# Mutating a nanobody against a colicin D immunity protein domain

The target was a colicin D immunity protein domain-containing protein from unclassified Chloroflexota.

Target sequence: MRPDDPRFATFPRETGPAQLRWFILQTAKGVLSIQEFLADFRSLHEAIERAGAPEYASPQEAKAIWDVLWAVEFCSPDISKEENPEDWYIPEEVLTIVRRSAEKLER

Starting nanobody, numbered sequentially rather than by an antibody scheme: QVQLQESGGGLVQAGGSLRLSCAASGNIDRRSFWGWYRQAPGKEREFVAGILYGATMYADSVKGRFTISRDNAKNTVYLQMNSLKPEDTAVYYCAAQTFFPYGDYWGQGTQVTVSS

Predicted structure:
Amino acid sequence: MRPDDPRFATFPRETGPAQLRWFILQTAKGVLSIQEFLADFRSLHEAIERAGAPEYASPQEAKAIWDVLWAVEFCSPDISKEENPEDWYIPEEVLTIVRRSAEKLER
Amino acid sequence: QVQLQESGGGLVQAGGSLRLSCAASGNIDRRSFWGWYRQAPGKEREFVAGILYGATMYADSVKGRFTISRDNAKNTVYLQMNSLKPEDTAVYYCAAQTFFPYGDYWGQGTQVTVSS
């Protein structure tokens, strides 16, 4: 929680997919760094799952968010430490995927 | 740019086997998802089998009879179909989801007809 950070003034207060959407959009705009995104996005999704099945606004929103979750799941911040480096996304690739999902979300 | 091409369809008697292949014509990221789907006349397209990083998944109607596999060196995915039934008759489509290059890619489909 970052209650005093002005970047979070519009962060949705209700636990749910809107929080995931917000993170994607702010990271695509460069308001959040990809490193901040990678640090928090998986944990946010896990908290939403624990609160109950997420209720996405549309199948298109669900897919846009799931693409990012997939990329985050298979991201390595340091592929030199991985047994098979080619199996992992690097943070720059994840940011590209985040930007594509943000375009779909802003319809 | 990625193009997918299915092959291996045809006419076969019930109880028989077929092996479908799906080859990508361009470079496709090895971190991609591949799936087989089918559509019988008058019905909705349905998921048959999928593979991601070697993890496989199957529709209940084909479990134990169909096997999906992947040859990364050939950019090819296979569907081994055993113990075929008339209800397996459909056009079978290969699909791949990848981020690099971005897209959901589909083949044109291959007909499988299972006669009794």

All structures and binding changes were predicted computationally, and none was confirmed by measurement.

## R31W/Q97I/Y102Q

In the binder's CDR1, R31 lay against target D87, W88 and Y89, hydrogen-bonded to the latter two and formed a salt bridge with E93. In CDR3, Q97 hydrogen-bonded to target D67 and touched W70, while Y102 met target R100 and K104.

The triple change decreased predicted affinity, so the starting design remained the current lead. No reliable pose emerged. Losing several polar interactions together was a plausible cause.

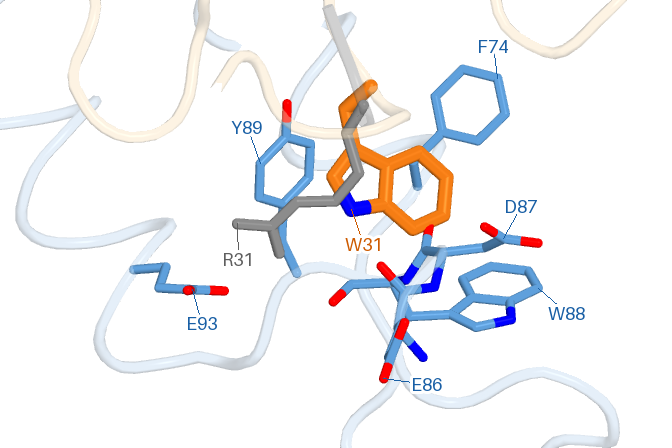
R31W overlaid on the earlier pose, with the old side chain gray, the new one orange, and target residues including W88, Y89 and E93 blue. Only one of the repeated predictions is pictured each time, with dashes for its possible hydrogen bonds; the discussion ignores those that don't recur across predictions.

## F99W/D104N

In CDR3, F99 nestled among target D67, W70, Y89 and I97, its backbone hydrogen-bonded to R100. Binder D104 had no stable contact.

Engineered into the current lead, the pair loosened predicted binding and was dropped. The mutant could not be placed with confidence. Tryptophan may have been too bulky, although D104N was not tested separately.

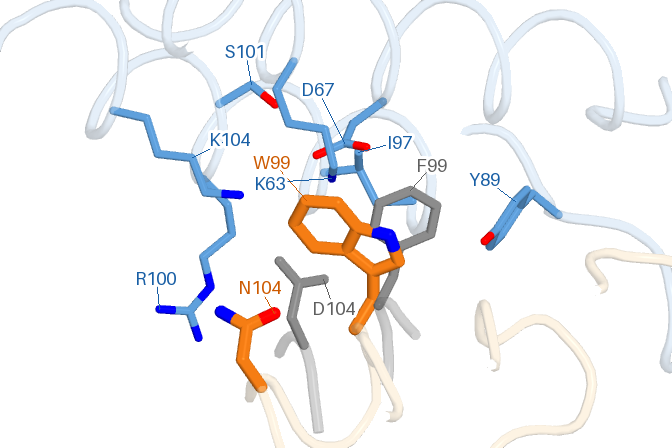
F99W/D104N with target residues including D67, Y89, I97 and R100.

## Y53R

In CDR2, Y53 rested against target F74 and D87 and hydrogen-bonded to the D87 backbone.

This mutant showed a computed gain in affinity and became the current lead. R53 kept those contacts and added target W88. Elsewhere, binder F99 gained target A71 and F100 lost target T96. Arginine probably suited the site because it can lie against aromatic rings while bringing positive charge to an acidic neighborhood.

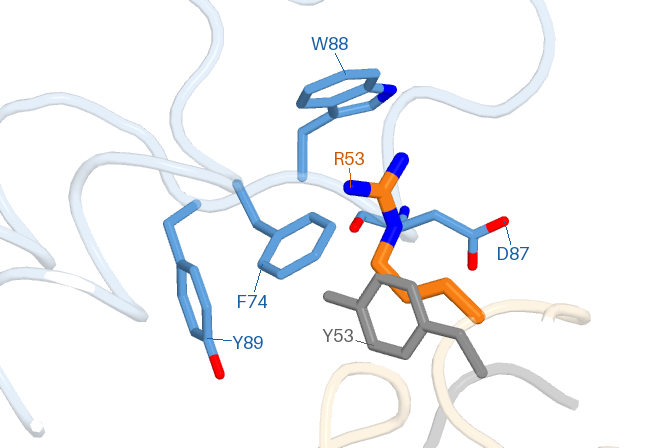
Y53R with target F74, D87, W88 and Y89.

## M57G

M57, in the binder's CDR2, had no lasting contact with the target.

Removing its side chain left predicted affinity about the same, and the mutation was not kept. G57 made no stable contact either, which likely explained the indifference. Binder R31 gained target E86, F100 regained target T96, and R53 lost target W88.

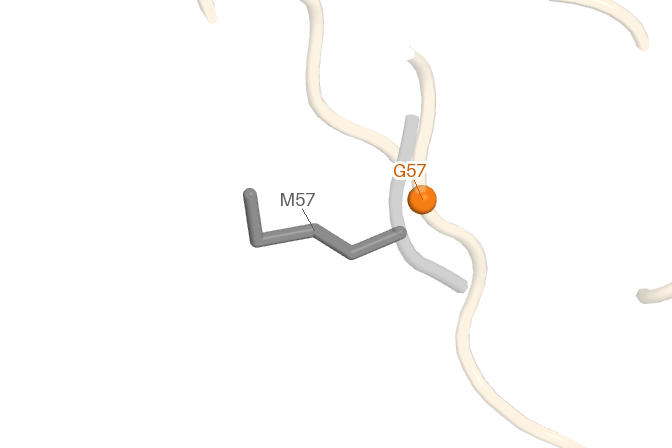
M57G, with no target residue close enough to be drawn.

## A55F/F100L/P101T

Binder A55 in CDR2 and P101 in CDR3 had no persistent contacts, whereas F100 leaned on target Y89, E93 and I97.

Built into the current lead, these mutations greatly loosened predicted binding and were discarded. There was no dependable pose to explain why. Replacing proline might have made CDR3 too flexible, but no mutation was isolated.

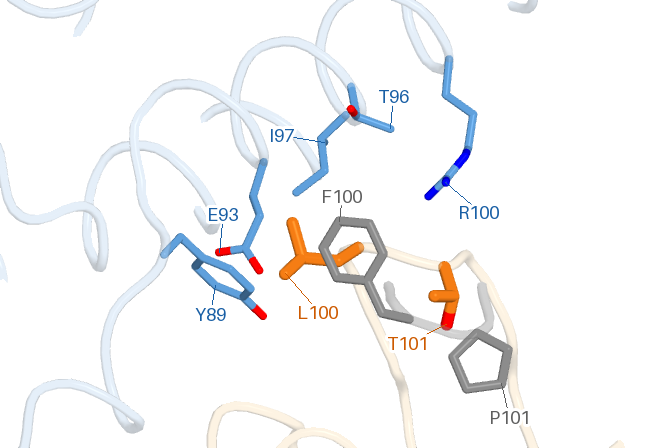
F100L/P101T overlaid on the earlier pose, with target Y89, E93, T96, I97 and R100.

## G54D/F99I/F100L

G54 in CDR2 lacked a stable partner. In CDR3, F99 contacted target D67, W70, A71, Y89 and I97, and F100 covered target Y89, E93 and I97.

The prediction was a gain in affinity, and this mutant became the current lead. I99 lost target A71 and Y89 but kept the rest, including the backbone bond to R100. L100 retained its predecessor's partners, D54 found none, and R53 lost its bond to target D87. Aliphatic side chains apparently sufficed on this patch, though the contacts did not explain the gain.

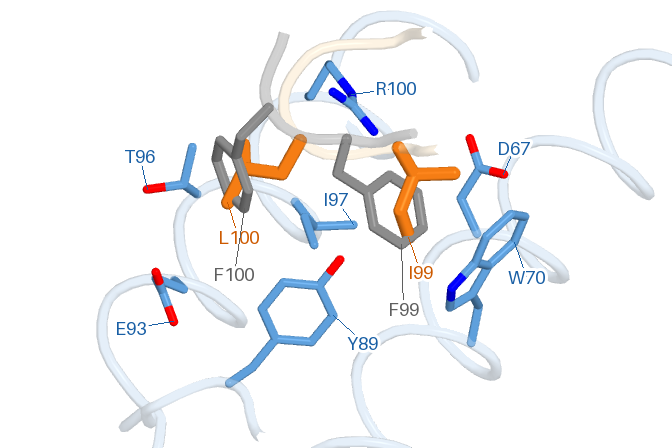
F99I/F100L with target residues including W70, Y89, E93 and I97.

## R30P/P101N/Y102G

R30 in CDR1 formed a salt bridge with target D87. In CDR3, P101 grazed target R100, while Y102 lay against target D67, R100 and K104, hydrogen-bonding to D67 and K104.

The change sharply decreased the binder's predicted affinity and was rejected. Its placement was uncertain. Likely costs included the salt bridge, the tyrosine contacts and altered backbone flexibility in both loops.

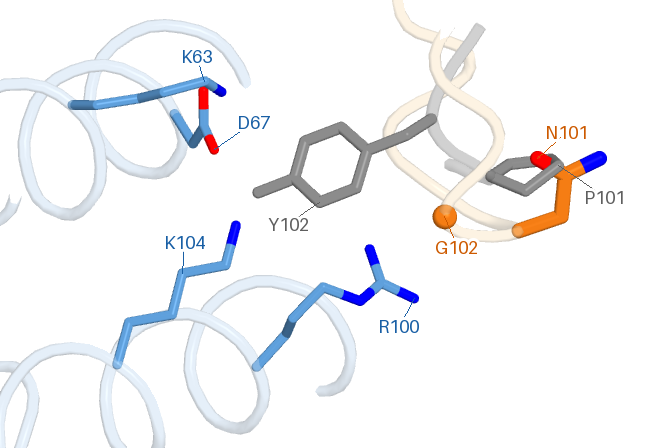
P101N/Y102G with target K63, D67, R100 and K104.

## S32D/T98N/Y102G

S32 in CDR1 brushed target W70 and F74, and T98 in CDR3 brushed W70 too. Binder Y102 engaged target D67, R100 and K104.

Introduced into the current lead, this set made modelled binding far looser and was not retained. No trustworthy pose resulted. A second large loss involving Y102G suggested that glycine suited this position poorly, without proving it.

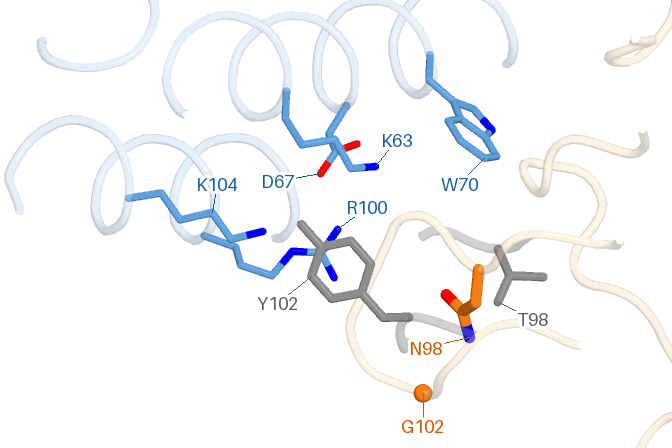
T98N/Y102G overlaid on the earlier pose, with target residues including D67, W70, R100 and K104.

## R53Y/T98E/Y102I

By now, R53 in CDR2 touched target F74 and W88 and held E73 through a salt bridge and a hydrogen bond to its backbone. In CDR3, T98 skimmed target W70, and Y102 bonded to target D67 and K104.

The mutant registered a predicted loss in affinity, leaving the lead unchanged. Y53 returned to target F74 and D87, E98 had no stable contact, and I102 reached only target R100. The loss fitted the earlier preference for arginine at 53, although the missing Y102 bonds could also have mattered.

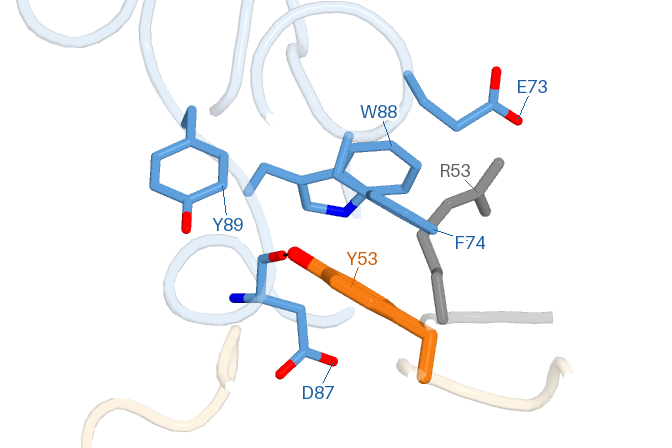
R53Y with target E73, F74, D87, W88 and Y89.

## R30K/L52F/L100R

R30 in CDR1 paired with target D87, L52 in CDR2 sat against target W66, W70 and F74, and L100 in CDR3 met target Y89, E93 and I97.

Together the substitutions greatly decreased computed affinity and were set aside. The pose was unresolved. Phenylalanine may have crowded the aromatic cluster, or arginine may have fitted poorly on a partly hydrophobic patch.

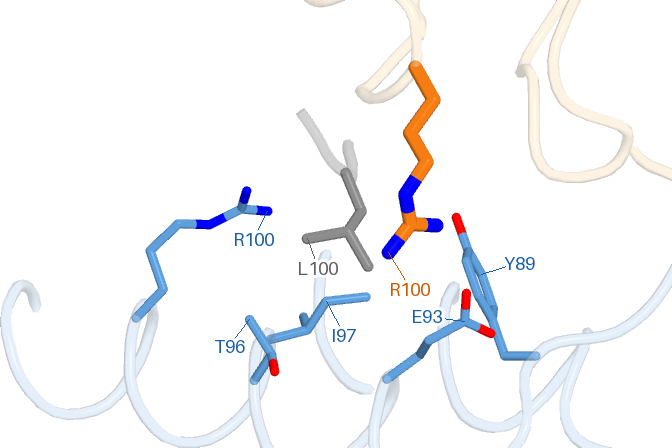
L100R overlaid on the earlier pose, with target Y89, E93, T96, I97 and R100.

## R30H/R31N/L100R

Binder R30 and L100 had the partners just described. R31 in CDR1 spanned target F74, D87, W88 and Y89, with hydrogen bonds to W70 and W88 and a salt bridge to E93.

Placed in the current lead, these mutations loosened predicted binding and were not adopted. The pose shifted: H30 touched target D87, and N31 reached only target F74 and the D87 backbone. Binder R100 bonded to target E86 and W88 and took over the E93 salt bridge, while I99 lost its backbone bond to target R100. The new arginine apparently could not make up for what CDR1 had lost.

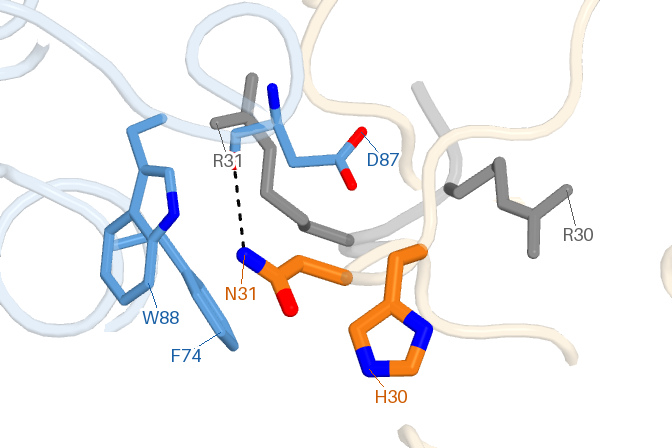
R30H/R31N, with the old binder overlaid on the new pose, beside target F74, D87 and W88.

## R31L/F33V/I99Q

In CDR1, R31 held its network around target W88 and E93, and F33 rested on target W70. I99 in CDR3 contacted target D67, W70, I97 and R100.

The computed result was a large loss in affinity, and the lead stood. No convincing pose was found. Putting a hydrophobic residue at a salt bridge and a polar one at a largely hydrophobic contact offered two possible explanations.

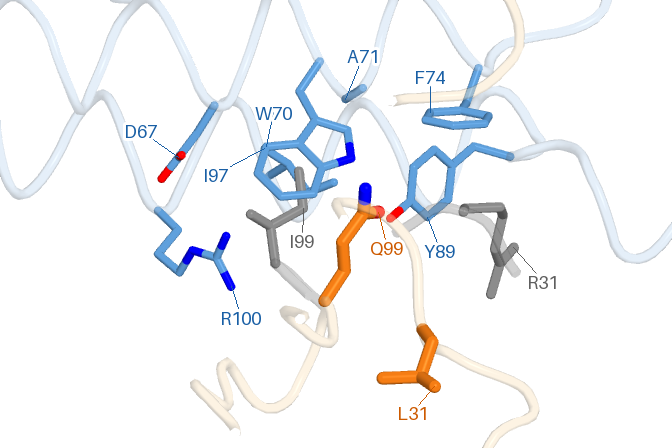
R31L/I99Q overlaid on the earlier pose, with target residues including W70, F74, Y89 and I97.

## F33V/Q97E

F33 in CDR1 lay against target W70, which Q97 in CDR3 now only grazed.

This pair increased the binder's predicted affinity and was carried forward. In a shifted pose, V33 still met target W70, and E97 formed a salt bridge with target K63. Binder F47 gained target W66, A55 gained target F74, and R53 traded target W88 for the D87 backbone. Y102 lost its hydrogen bonds. The new charge pair and the smaller residue at 33 may together have let the binder settle differently.

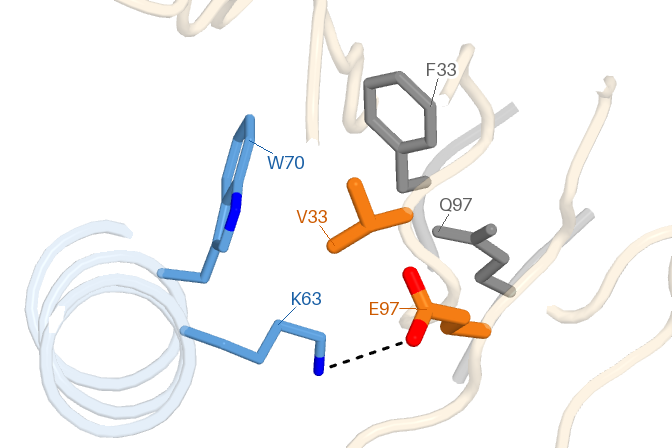
F33V/Q97E with target K63 and W70.

## A55F/T56P/M57G

In CDR2, A55 touched target F74, T56 skimmed target W70, and M57 now lay across target W66, L69 and W70.

Engineered into the current lead, the trio tightened predicted binding and was kept. F55 spread over target W66, W70, E73 and F74, its backbone hydrogen-bonded to W70, while P56 and G57 made only glancing contacts. In the framework, E46 gained target P59, and F47 moved from target W66 to A62 and K63.

F55 plausibly replaced M57 as cover for the aromatic cluster. A55F had earlier appeared in a much poorer mutant, so any benefit probably depended on the pose or its companion mutations.

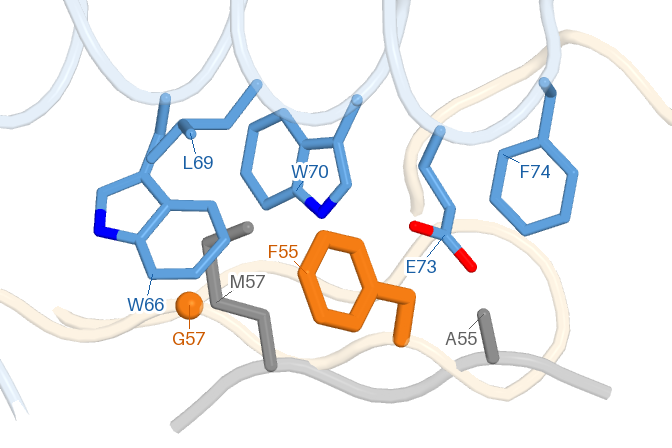
A55F/M57G with target W66, L69, W70, E73 and F74.

## D54R/P56T/Y58A

These CDR2 residues made only light contacts: D54 with target F74, P56 with target W66 and W70, and Y58 with target Y56, A62 and W66.

The mutant showed a large predicted loss in affinity and was dropped. The pose shifted, none of the new residues held a contact, and binder E46 and F47 lost target P59, A62 and K63. The effect was probably indirect, perhaps through the shape of CDR2.

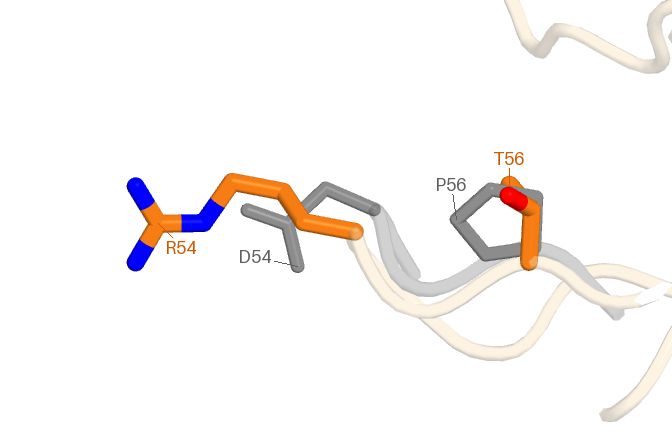
D54R/P56T, with the old binder overlaid on the new pose and no target residue close enough to be drawn.

## R31N/L52F/I99M

R31 in CDR1 engaged target D87, W88, Y89 and E93. L52 in CDR2 met target W70 and F74, and I99 in CDR3 met target D67, W70, I97 and R100.

The change strongly decreased modelled affinity and was rejected. The binder adopted a different pose, with the N31 backbone bonded to target K63 and F52 against target P59, A62, K63 and W66. M99 kept its packing but lost the bond to target R100. Loss of the arginine anchor, extra bulk at 52, or both may have displaced the binder.

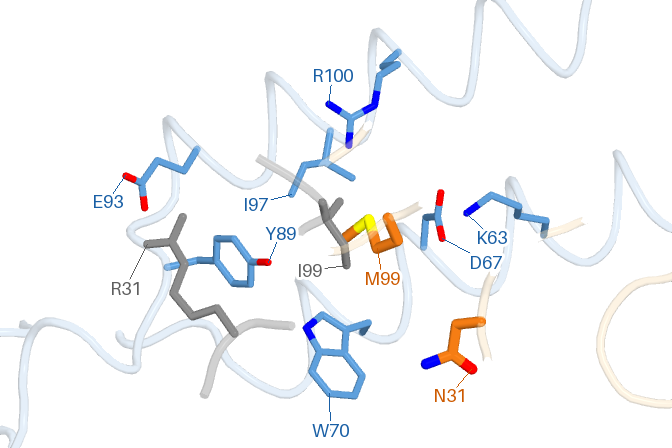
R31N/I99M with target residues including K63, D67, W70, E93 and I97.

## R30N/Y58G/I99L

R30 in CDR1 formed a salt bridge with target D87, and Y58 in CDR2 brushed target Y56, A62 and W66. I99 in CDR3 sat among target D67, W70 and I97.

Added to the current lead, these mutations tightened predicted binding and were retained. N30 hydrogen-bonded to target D87, and G58 stayed peripheral. L99 exchanged target W70 for Y89 and kept the backbone bond to R100. Binder A59 gained target P59, while binder K63 lost a salt bridge to target E49. Leucine's shape may have fitted better, but its contribution was not isolated.

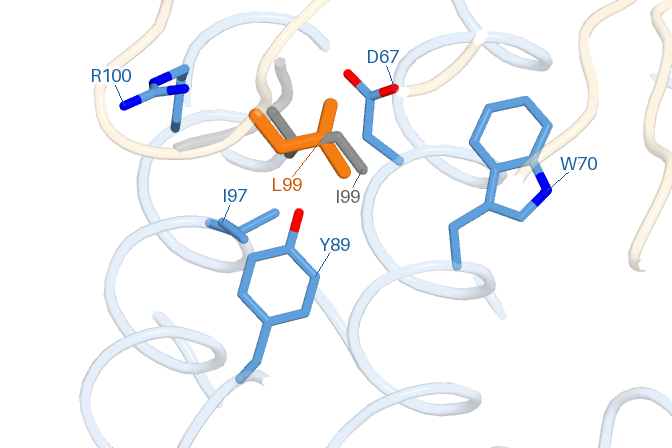
I99L with target D67, W70, Y89, I97 and R100.

## F55M

F55 in CDR2 covered target W66, W70, E73 and F74, with a backbone hydrogen bond to W70.

The prediction was essentially no change in affinity, so F55 stayed. M55 reproduced all those interactions, suggesting that hydrophobic bulk mattered more here than an aromatic ring.

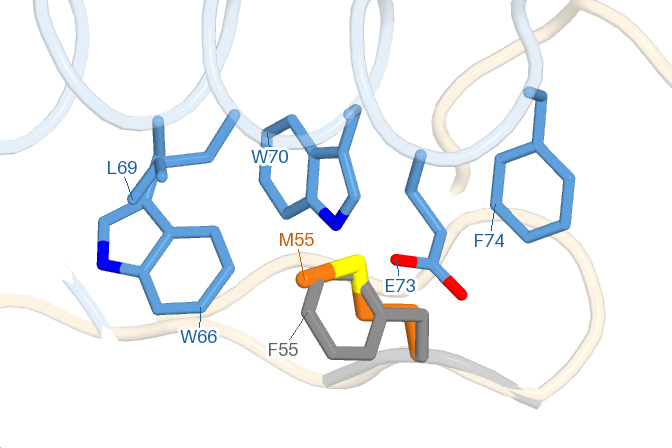
F55M with target W66, L69, W70, E73 and F74.

## The final design and what the predictions favored

The best design carried R30N/F33V/Y53R/G54D/A55F/T56P/M57G/Y58G/Q97E/F99L/F100L. It was predicted to bind far better than the starting nanobody, with a confidently modelled interface.

Final sequence: QVQLQESGGGLVQAGGSLRLSCAASGNIDNRSVWGWYRQAPGKEREFVAGILRDFPGGADSVKGRFTISRDNAKNTVYLQMNSLKPEDTAVYYCAAETLLPYGDYWGQGTQVTVSS

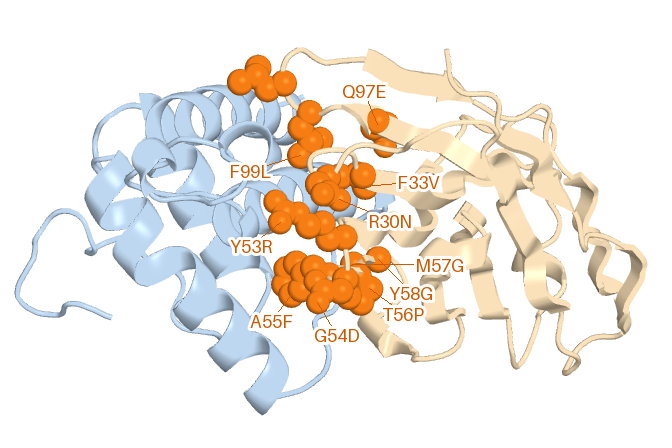
The final complex, with the target pale blue, the binder pale orange and side chains that differ from the start as orange spheres.

The predictions favored hydrophobic cover for the target's helical W66, W70 and F74. Binder V33, F47 and L52 supplied it, along with phenylalanine or methionine at 55. Leucines at binder 99 and 100 suited the neighboring patch around target I97, with the backbone of 99 bonded to target R100. Framework E46 and V62 extended the interface to target P59 and the A53–E55 loop, respectively.

Around this core, the models favored complementary polar groups: binder R31 against target W88, Y89 and E93, binder R53 near target F74 and D87, and binder E97 opposite target K63. At 30, a neutral hydrogen-bonding asparagine sufficed. Only Y53R produced a predicted gain on its own, so the other preferences rested mainly on combinations.

The predictions argued against replacing binder R31, which accompanied a loss every time, and against combinations containing L52F, L100R or Y102G. More tentatively, they disfavored tryptophan or glutamine at 99, replacing P101, and disturbing the CDR2 stretch containing D54 and P56, even though those last three residues made little direct contact.